# Side-chain changes in a minibinder against a Methanomicrobiales adenylyltransferase

The target is a protein adenylyltransferase from Methanomicrobiales.

Target sequence: MMKIKDLPSEVRSNIIPHFQISSMWIFGSAIRDDYSEDSDIDLVVEFMPDARITLLTLASLQTDLERIFGRKVDLITRKAIDDFMNPIMRQEILSTMVRIYGS

Starting binder sequence: QRSPSERIEAAARYLKREARRLLRYMDRLGDLSPEEKRRRALELVRRQLAKYGGEFSAEAKRRIIEEVERYLAQQ

In silico complex, binder last:
């Protein structure tokens, strides 16, 4: 069973440079012991400061990651967590998410 | 190249998934009414559309929001 923390080479070589991703984290059921092959993958992404990101960028990234991982991927930006999410939800995600790419 | 309606549909699909995830997350926090959960999910959608939806006209944004709102009412 492939762990989400071991990023596929296509993600490292193609997806991350193409979408100008600077960091990725997982959270939710993918971190908890109740993880299964059928569970959706919850990802947080952060982009390089000069990346120009649109809703279509986010939709394409989500679709590409679903193809690569073979499961539904729920994608949210770090910006949305920091700026738009209520404080209780923000704290739970930020305190439990695990970095899988980036510094 | 996507047509205008295909772009609206793709954006709406992404935002529906985001909003549904938010509803599931709020279920874990307890005590919020279904109406309050939907209101908060739509607030996130409006803010994401404002940040990332600059390619869409005001009318397209309204259509996207209405589509997400209709979807959430069915959840």
């Amino acid at each position: 069973m492939m762990k989400i923390k071991d990023l596929p080479s296509e993600v490292r070589s193609n997806i991350i440079p193409h979408f100008q991703i600077s960091s990725m984290w997982i959270f939710g059921s993918a971190i908890r012991d109740d993880y299964s092959e059928d569970s959706d993958i919850d990802l947080v992404v952060e982009f390089m400061p000069d990346a120009r990101i649109t809703l279509l960028t986010l939709a394409s990234l989500q679709t590409d990651l679903e193809r690569i991982f073979g499961r539904k991927v729920d994608l949210i930006t770090r910006k949305a967590i920091d700026d738009f999410m209520n404080p209780i939800m923000r704290q739970e995600i930020l305190s439990t998410m695990v970095r899988i790419y980036g510094s | 190249q996507r047509s205008p309606s295909e772009r609206i549909e793709a954006a709406a699909r992404y935002l529906k998934r985001e909003a549904r995830r938010l509803l599931r997350y709020m279920d874990r926090l307890g005590d919020l009414s279904p109406e309050e959960k939907r209101r908060r999910a739509l607030e996130l959608v409006r803010r994401q559309l404002a940040k990332y939806g600059g390619e869409f006209s005001a009318e397209a944004k309204r259509r996207i929001i209405e589509e997400v709102e209709r979807y959430l009412a069915q959840q």

All structures and outcomes described here come from computational predictions of the binding interface, not from measurements.

## 1. R21L

In the starting design, the first reference, R21 on the binder's first helix lay against the target's D74 and I76. With leucine there, the variant ranked higher and became the reference.

L21 touched the target's F27, D42 and D74, while binder R20 gained a salt bridge to target D40 and binder Y52 lost contact with target T77. Arginine had formed no salt bridge here despite the nearby acids, so a compact hydrophobic group against F27 was probably more useful.

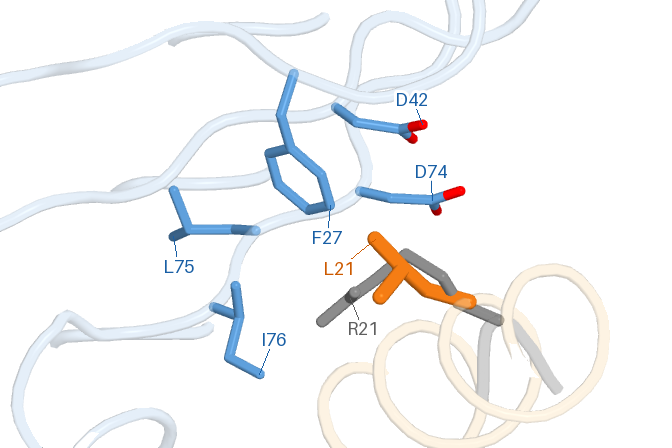
R21L beside target F27, D42, D74, L75 and I76, with the old side chain gray, the new one orange and the target's residues blue. In every panel, a dashed line is a polar contact in that particular model; some don't hold up in repeat predictions, and the text doesn't count them.

## 2. Y14E

Binder Y14, also on the first helix, rested on the target's L55, L58, A59 and L75 and hydrogen-bonded to the L75 backbone. The glutamate variant came out far behind in the prediction and was dropped.

It could not be placed on the target with confidence. Replacing a ring with a carboxylate likely removed important packing and put a charge on a nonpolar patch.

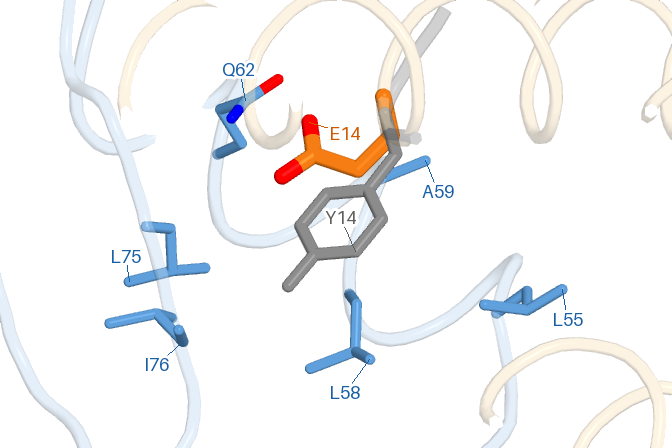
Y14E laid onto the earlier design's pose, with target L55, L58, A59, Q62, L75 and I76.

## 3. R2A

R2, in a loop at the binder's N-terminus, only grazed the target's L56 and S60. Alanine left the ranking essentially unchanged, and the reference stayed.

A2 made no consistent contact with the target, suggesting that the arginine had contributed little.

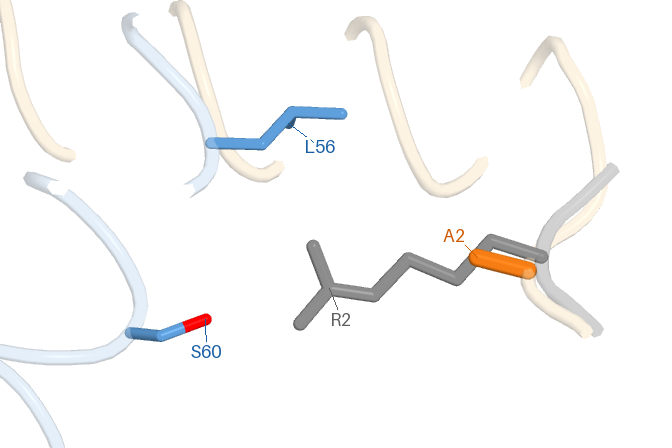
R2A near target L56 and S60.

## 4. L21K and Y52F

Binder L21 touched the target's F27, D42 and D74. Y52, on the binder's second helix, lay against target I53, T54, L55 and L58, with a backbone-to-backbone hydrogen bond to L55. Changed to lysine and phenylalanine respectively, they gave a variant that ranked lower and was not kept.

K21 formed salt bridges with D42 and D74 but left F27. F52 kept the backbone bond, losing L58 and reaching target K79. The lost hydrophobic contacts may have outweighed the new charge pairs, though neither change can be blamed individually.

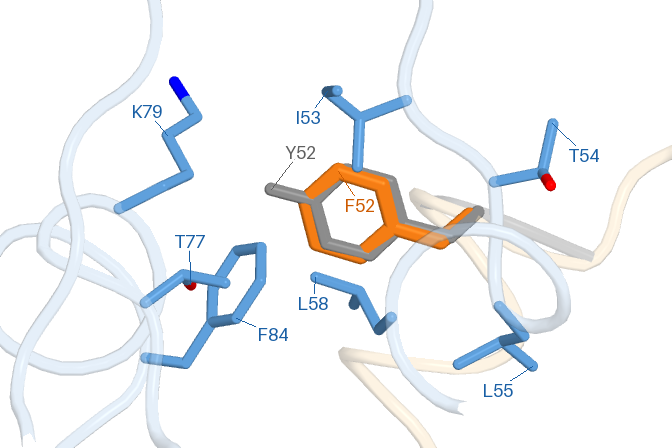
Y52F with target I53, T54, L55, L58, T77, K79 and F84.

## 5. K51Y

On the binder's second helix, K51 touched the target's F84 and sat near the positive charge of its K79. Tyrosine put the variant far ahead in the prediction, making it the new reference.

Y51 packed against both residues. The change probably removed a repulsion while supplying a broad ring to meet F84 and the hydrocarbon stem of K79. Nearby, binder Q48 reached target A80 and binder Y52 regained its hydrogen bond to target T77, although binder L49 left target L55.

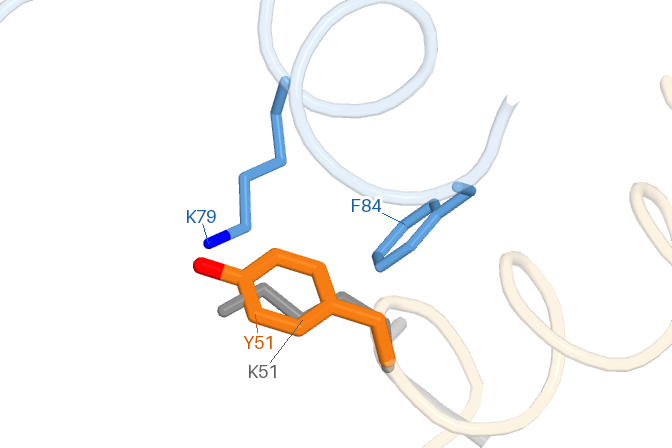
K51Y beside target K79 and F84.

## 6. L21I and R47I

Binder L21 now contacted the target's F27 and D74. R47, on the second helix, leaned on target F84 and hydrogen-bonded to its backbone. With isoleucine at both positions, the variant ranked about level with the reference and was not adopted.

I21 kept leucine's contacts and added target I76, while I47 still touched F84 without the hydrogen bond. Both sites seemed to accept a branched hydrophobic residue, although opposing effects could have cancelled.

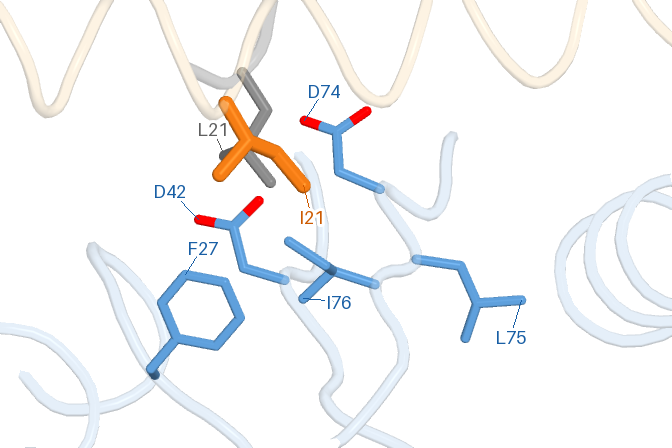
L21I with target F27, D42, D74, L75 and I76.

## 7. R17M and L44I

R17, on the binder's first helix, formed salt bridges with the target's E66 and D74, touched K72 and hydrogen-bonded to the V73 backbone. Binder L44, on the second helix, lay against target F84 and M85. The methionine and isoleucine replacements came out about even in the prediction, so the reference was retained.

M17 packed against target Q62, D74 and L75. I44 added target M89 to leucine's contacts, while binder Y25 lost M89. New packing may have offset the missing polar bonds, or those bonds may have been worth little in competition with water.

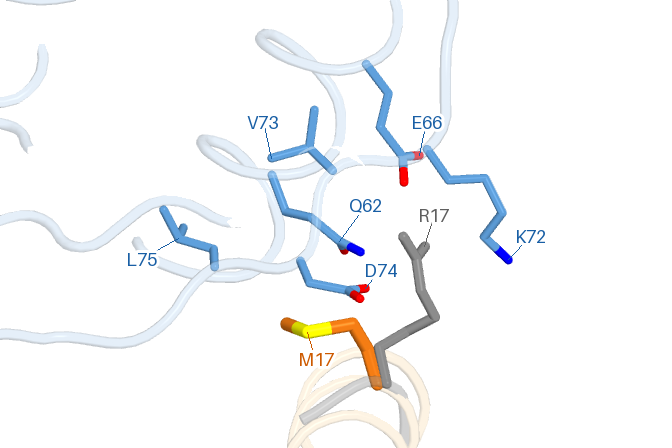
R17M with target Q62, E66, K72, V73, D74 and L75.

## 8. L15F and G53S

L15, on the binder's first helix, packed against the target's L55, which binder G53 just brushed from the loop after the second helix. The variant carrying L15F and G53S ranked lower and was set aside.

F15 still touched L55, and S53 had no lasting target contact. However, binder A11 and Y14 both lost L55, and binder Y52 lost target I53. The larger ring may have crowded its neighbours away, but losing glycine's backbone flexibility could also have mattered.

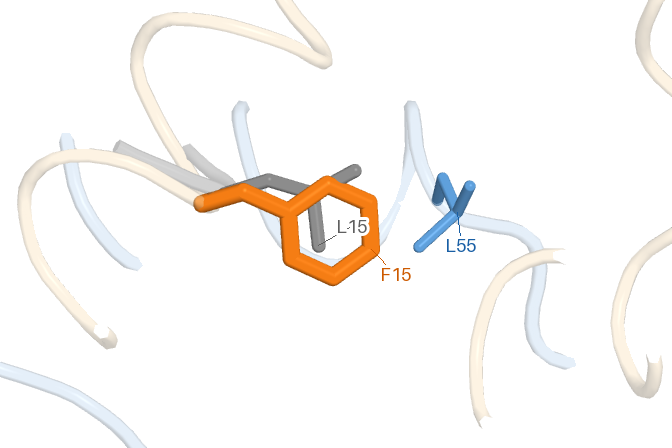
L15F beside target L55.

## 9. R20E

In the current reference, R20 on the binder's first helix had no stable contact with the target. Reversing its charge with glutamate made no real difference to the ranking, and arginine was kept.

E20 found no partner either. Although R20 reached target acids in some models, that pairing was apparently dispensable.

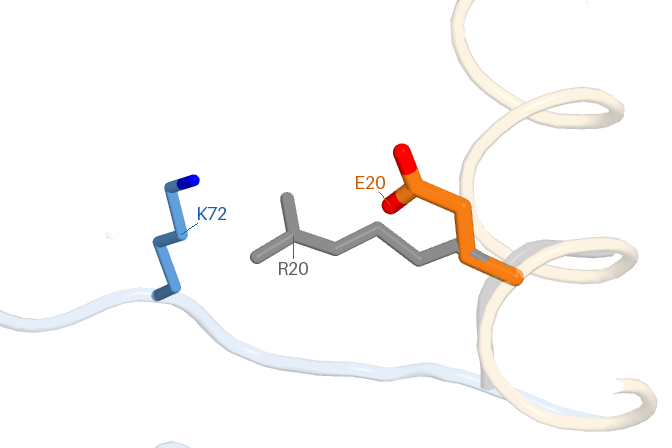
R20E near target K72.

## 10. Y14F

Binder Y14 lay on the target's L55, L58, A59, Q62 and L75, with its hydrogen bond to the L75 backbone. Phenylalanine came out roughly level in the prediction and did not replace it.

F14 preserved the packing but lacked the hydroxyl and its bond. Taken with Y14E, this suggested that the ring did most of the work.

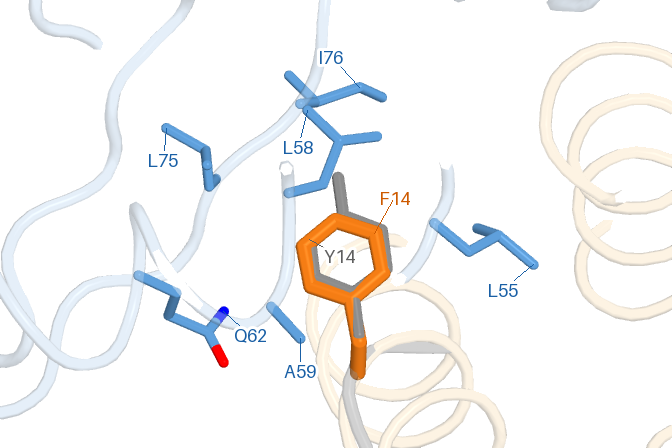
Y14F with target L55, L58, A59, Q62, L75 and I76.

## 11. R2S and R28D

Binder R2 skimmed the target's L56 and S60. R28, late in the binder's first helix, formed a salt bridge with target E92 but also approached the like-charged target R32. The ranking hardly moved with R2S and R28D together, and neither was carried forward.

Neither new residue held a target contact. Position 2 again looked unimportant, while at 28 an attraction and a repulsion disappeared together and perhaps balanced out.

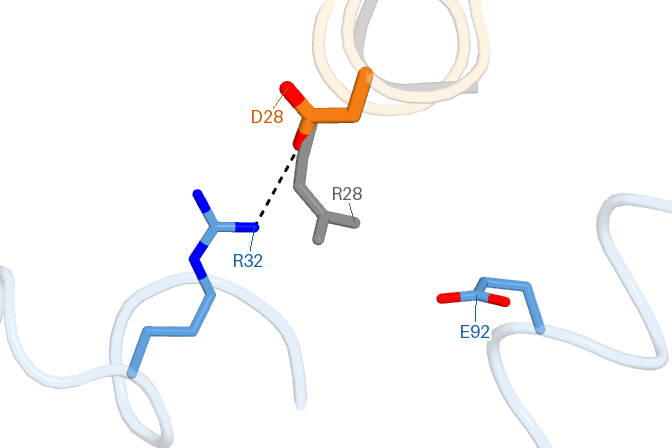
R28D near target R32 and E92.

## 12. L15W

Binder L15 sat against the target's L55. With tryptophan in its place, the variant ranked far lower and was discarded.

W15 reached both L55 and L58 of the target, but binder Y14 lost L55 and binder Y52 lost target T54. The same Y14 contact had disappeared in the variant containing L15F. Large rings at 15 therefore seemed to disturb the surrounding packing, even when they touched more of the target themselves.

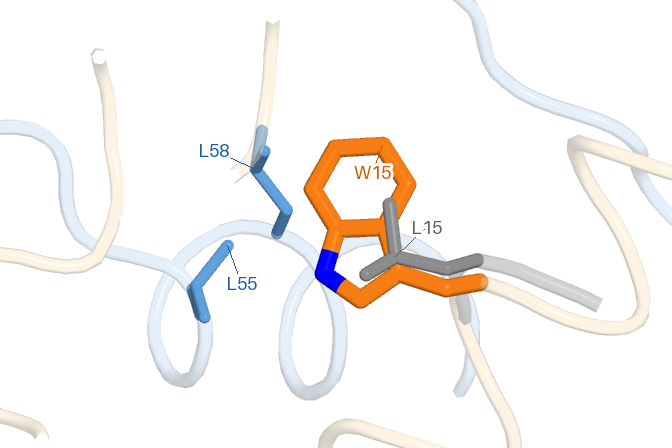
L15W beside target L55 and L58.

## 13. R24T

From the binder's first helix, R24 made salt bridges to the target's D40 and D74. The threonine variant came out neither ahead nor behind to any real degree, leaving the reference in place.

T24 had no regular contact with the target. The lost bridges had probably offered little net benefit, since charged groups give up favorable interactions with water when they pair.

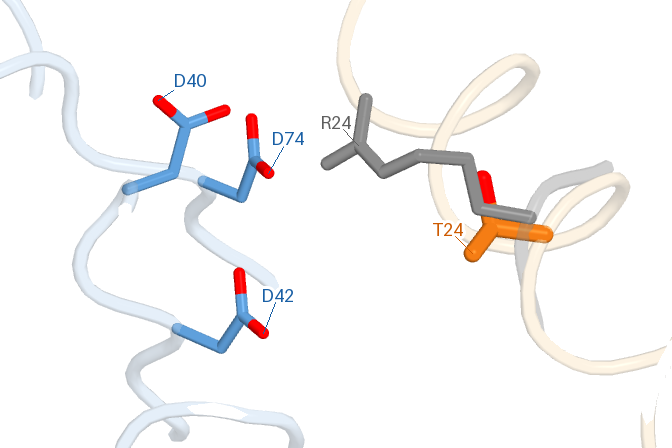
R24T near target D40, D42 and D74.

## 14. R47V

Binder R47 packed on the target's F84 and donated a hydrogen bond to its backbone. Valine ranked much the same and was not taken forward.

V47 retained the packing alone, and binder Y25 lost target M89. Consistent with the earlier isoleucine, the hydrogen bond appeared unnecessary while a side chain still met F84.

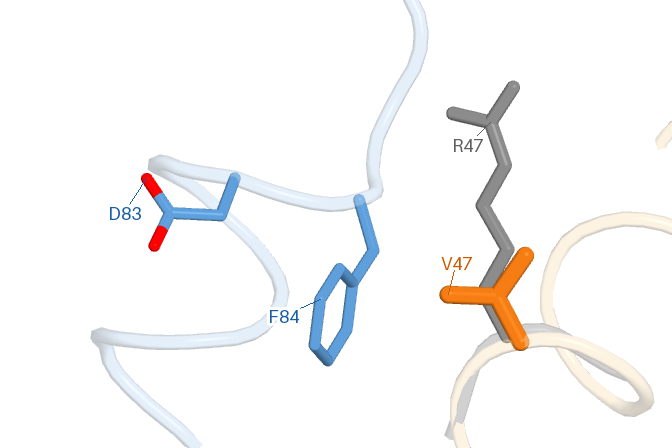
R47V beside target D83 and F84.

## 15. Y14N

The ring of binder Y14 covered the target's L55, L58, A59, Q62 and L75, and its hydroxyl bonded to the L75 backbone. Asparagine fell behind in the prediction, so tyrosine remained.

N14 touched L58 and A59 and hydrogen-bonded to Q62, but no longer reached L55 or L75. Binder Q48 also lost target A80. A small polar group evidently could not replace the ring's coverage, though being neutral may have made it less disruptive than glutamate.

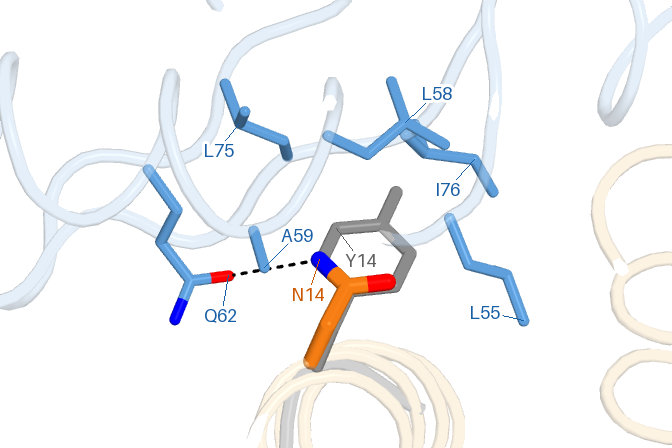
Y14N with target L55, L58, A59, Q62, L75 and I76.

## 16. R47L and Q48L

On the binder's second helix, R47 packed and hydrogen-bonded at the target's F84, while Q48 touched target A80 and F84. Leucine at both positions ranked far lower, and the reference stood.

The binder adopted a different pose, with L47 against target I76 and T77 and L48 against target I53, T54, L55 and L58. The adjacent leucines may have favored a competing arrangement. Since position 47 had tolerated other hydrophobic residues, Q48L or the combination was the likelier cause, but neither leucine was tested alone.

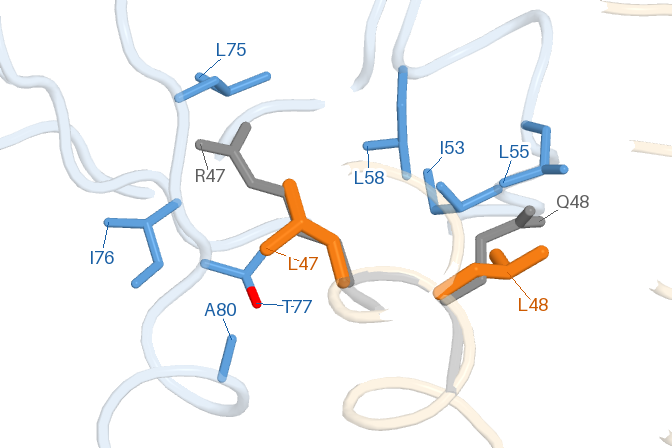
Q48L and R47L, with the old binder laid onto the new pose, near target I53, L55, L58, L75, I76, T77 and A80.

## 17. R40S and Q48I

R40, on the binder's second helix, made only glancing contact with the target's N86, and binder Q48 lay against target A80 and F84. The variant with R40S and Q48I came out ahead in the prediction and became the reference.

S40 remained marginal at N86, I48 touched only A80, and binder Y52 lost target T54. These contacts do not explain the gain, which cannot be assigned to either change alone.

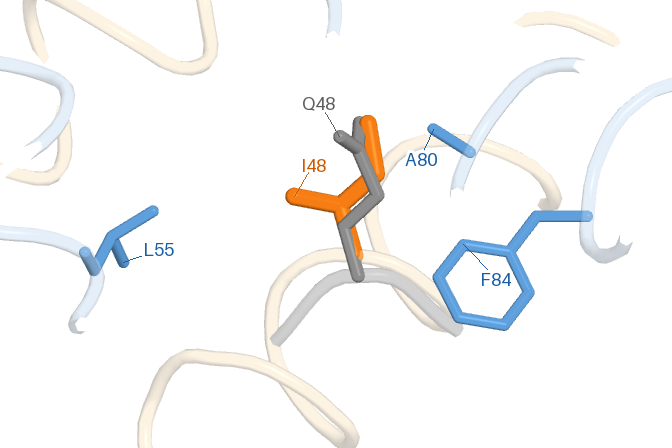
Q48I with target L55, A80 and F84.

## The best design and what the target favors

The best design carried R21L, R40S, Q48I and K51Y. It ranked far higher than the starting binder, and its interface was predicted with confidence.

Final binder sequence: QRSPSERIEAAARYLKREARLLLRYMDRLGDLSPEEKRRSALELVRRILAYYGGEFSAEAKRRIIEEVERYLAQQ

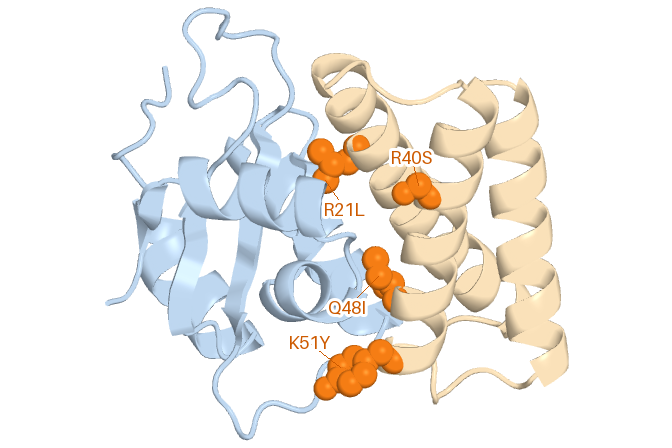
The final complex, with the target pale blue, the binder pale orange and the side chains that differ from the start as orange spheres.

The predictions favor hydrophobic packing that fits without crowding. The target's patch around L55, L58, A59 and L75 suits an aromatic ring at binder position 14, either tyrosine or phenylalanine, with leucine beside it at 15. Binder Y52 also covers this region and hydrogen-bonds to the target's L55 backbone and T77, although it was never changed alone.

Binder position 21 favors leucine or isoleucine against target F27, and position 51 favors tyrosine over lysine against target K79 and F84. Isoleucine at 48, facing target A80, is supported only together with serine at 40. Binder L22, Y25, M26 and L29 meet target M89 in the final model, but their preferences remain untested.

Binder positions 2, 17, 20, 24, 28 and 47 appear more permissive, and adding or removing salt bridges was a poor guide to the ranking. The predictions argue against a small polar or acidic residue at 14, a bulky ring at 15, paired leucines at 47 and 48, and a positive charge at 51 facing the target's K79.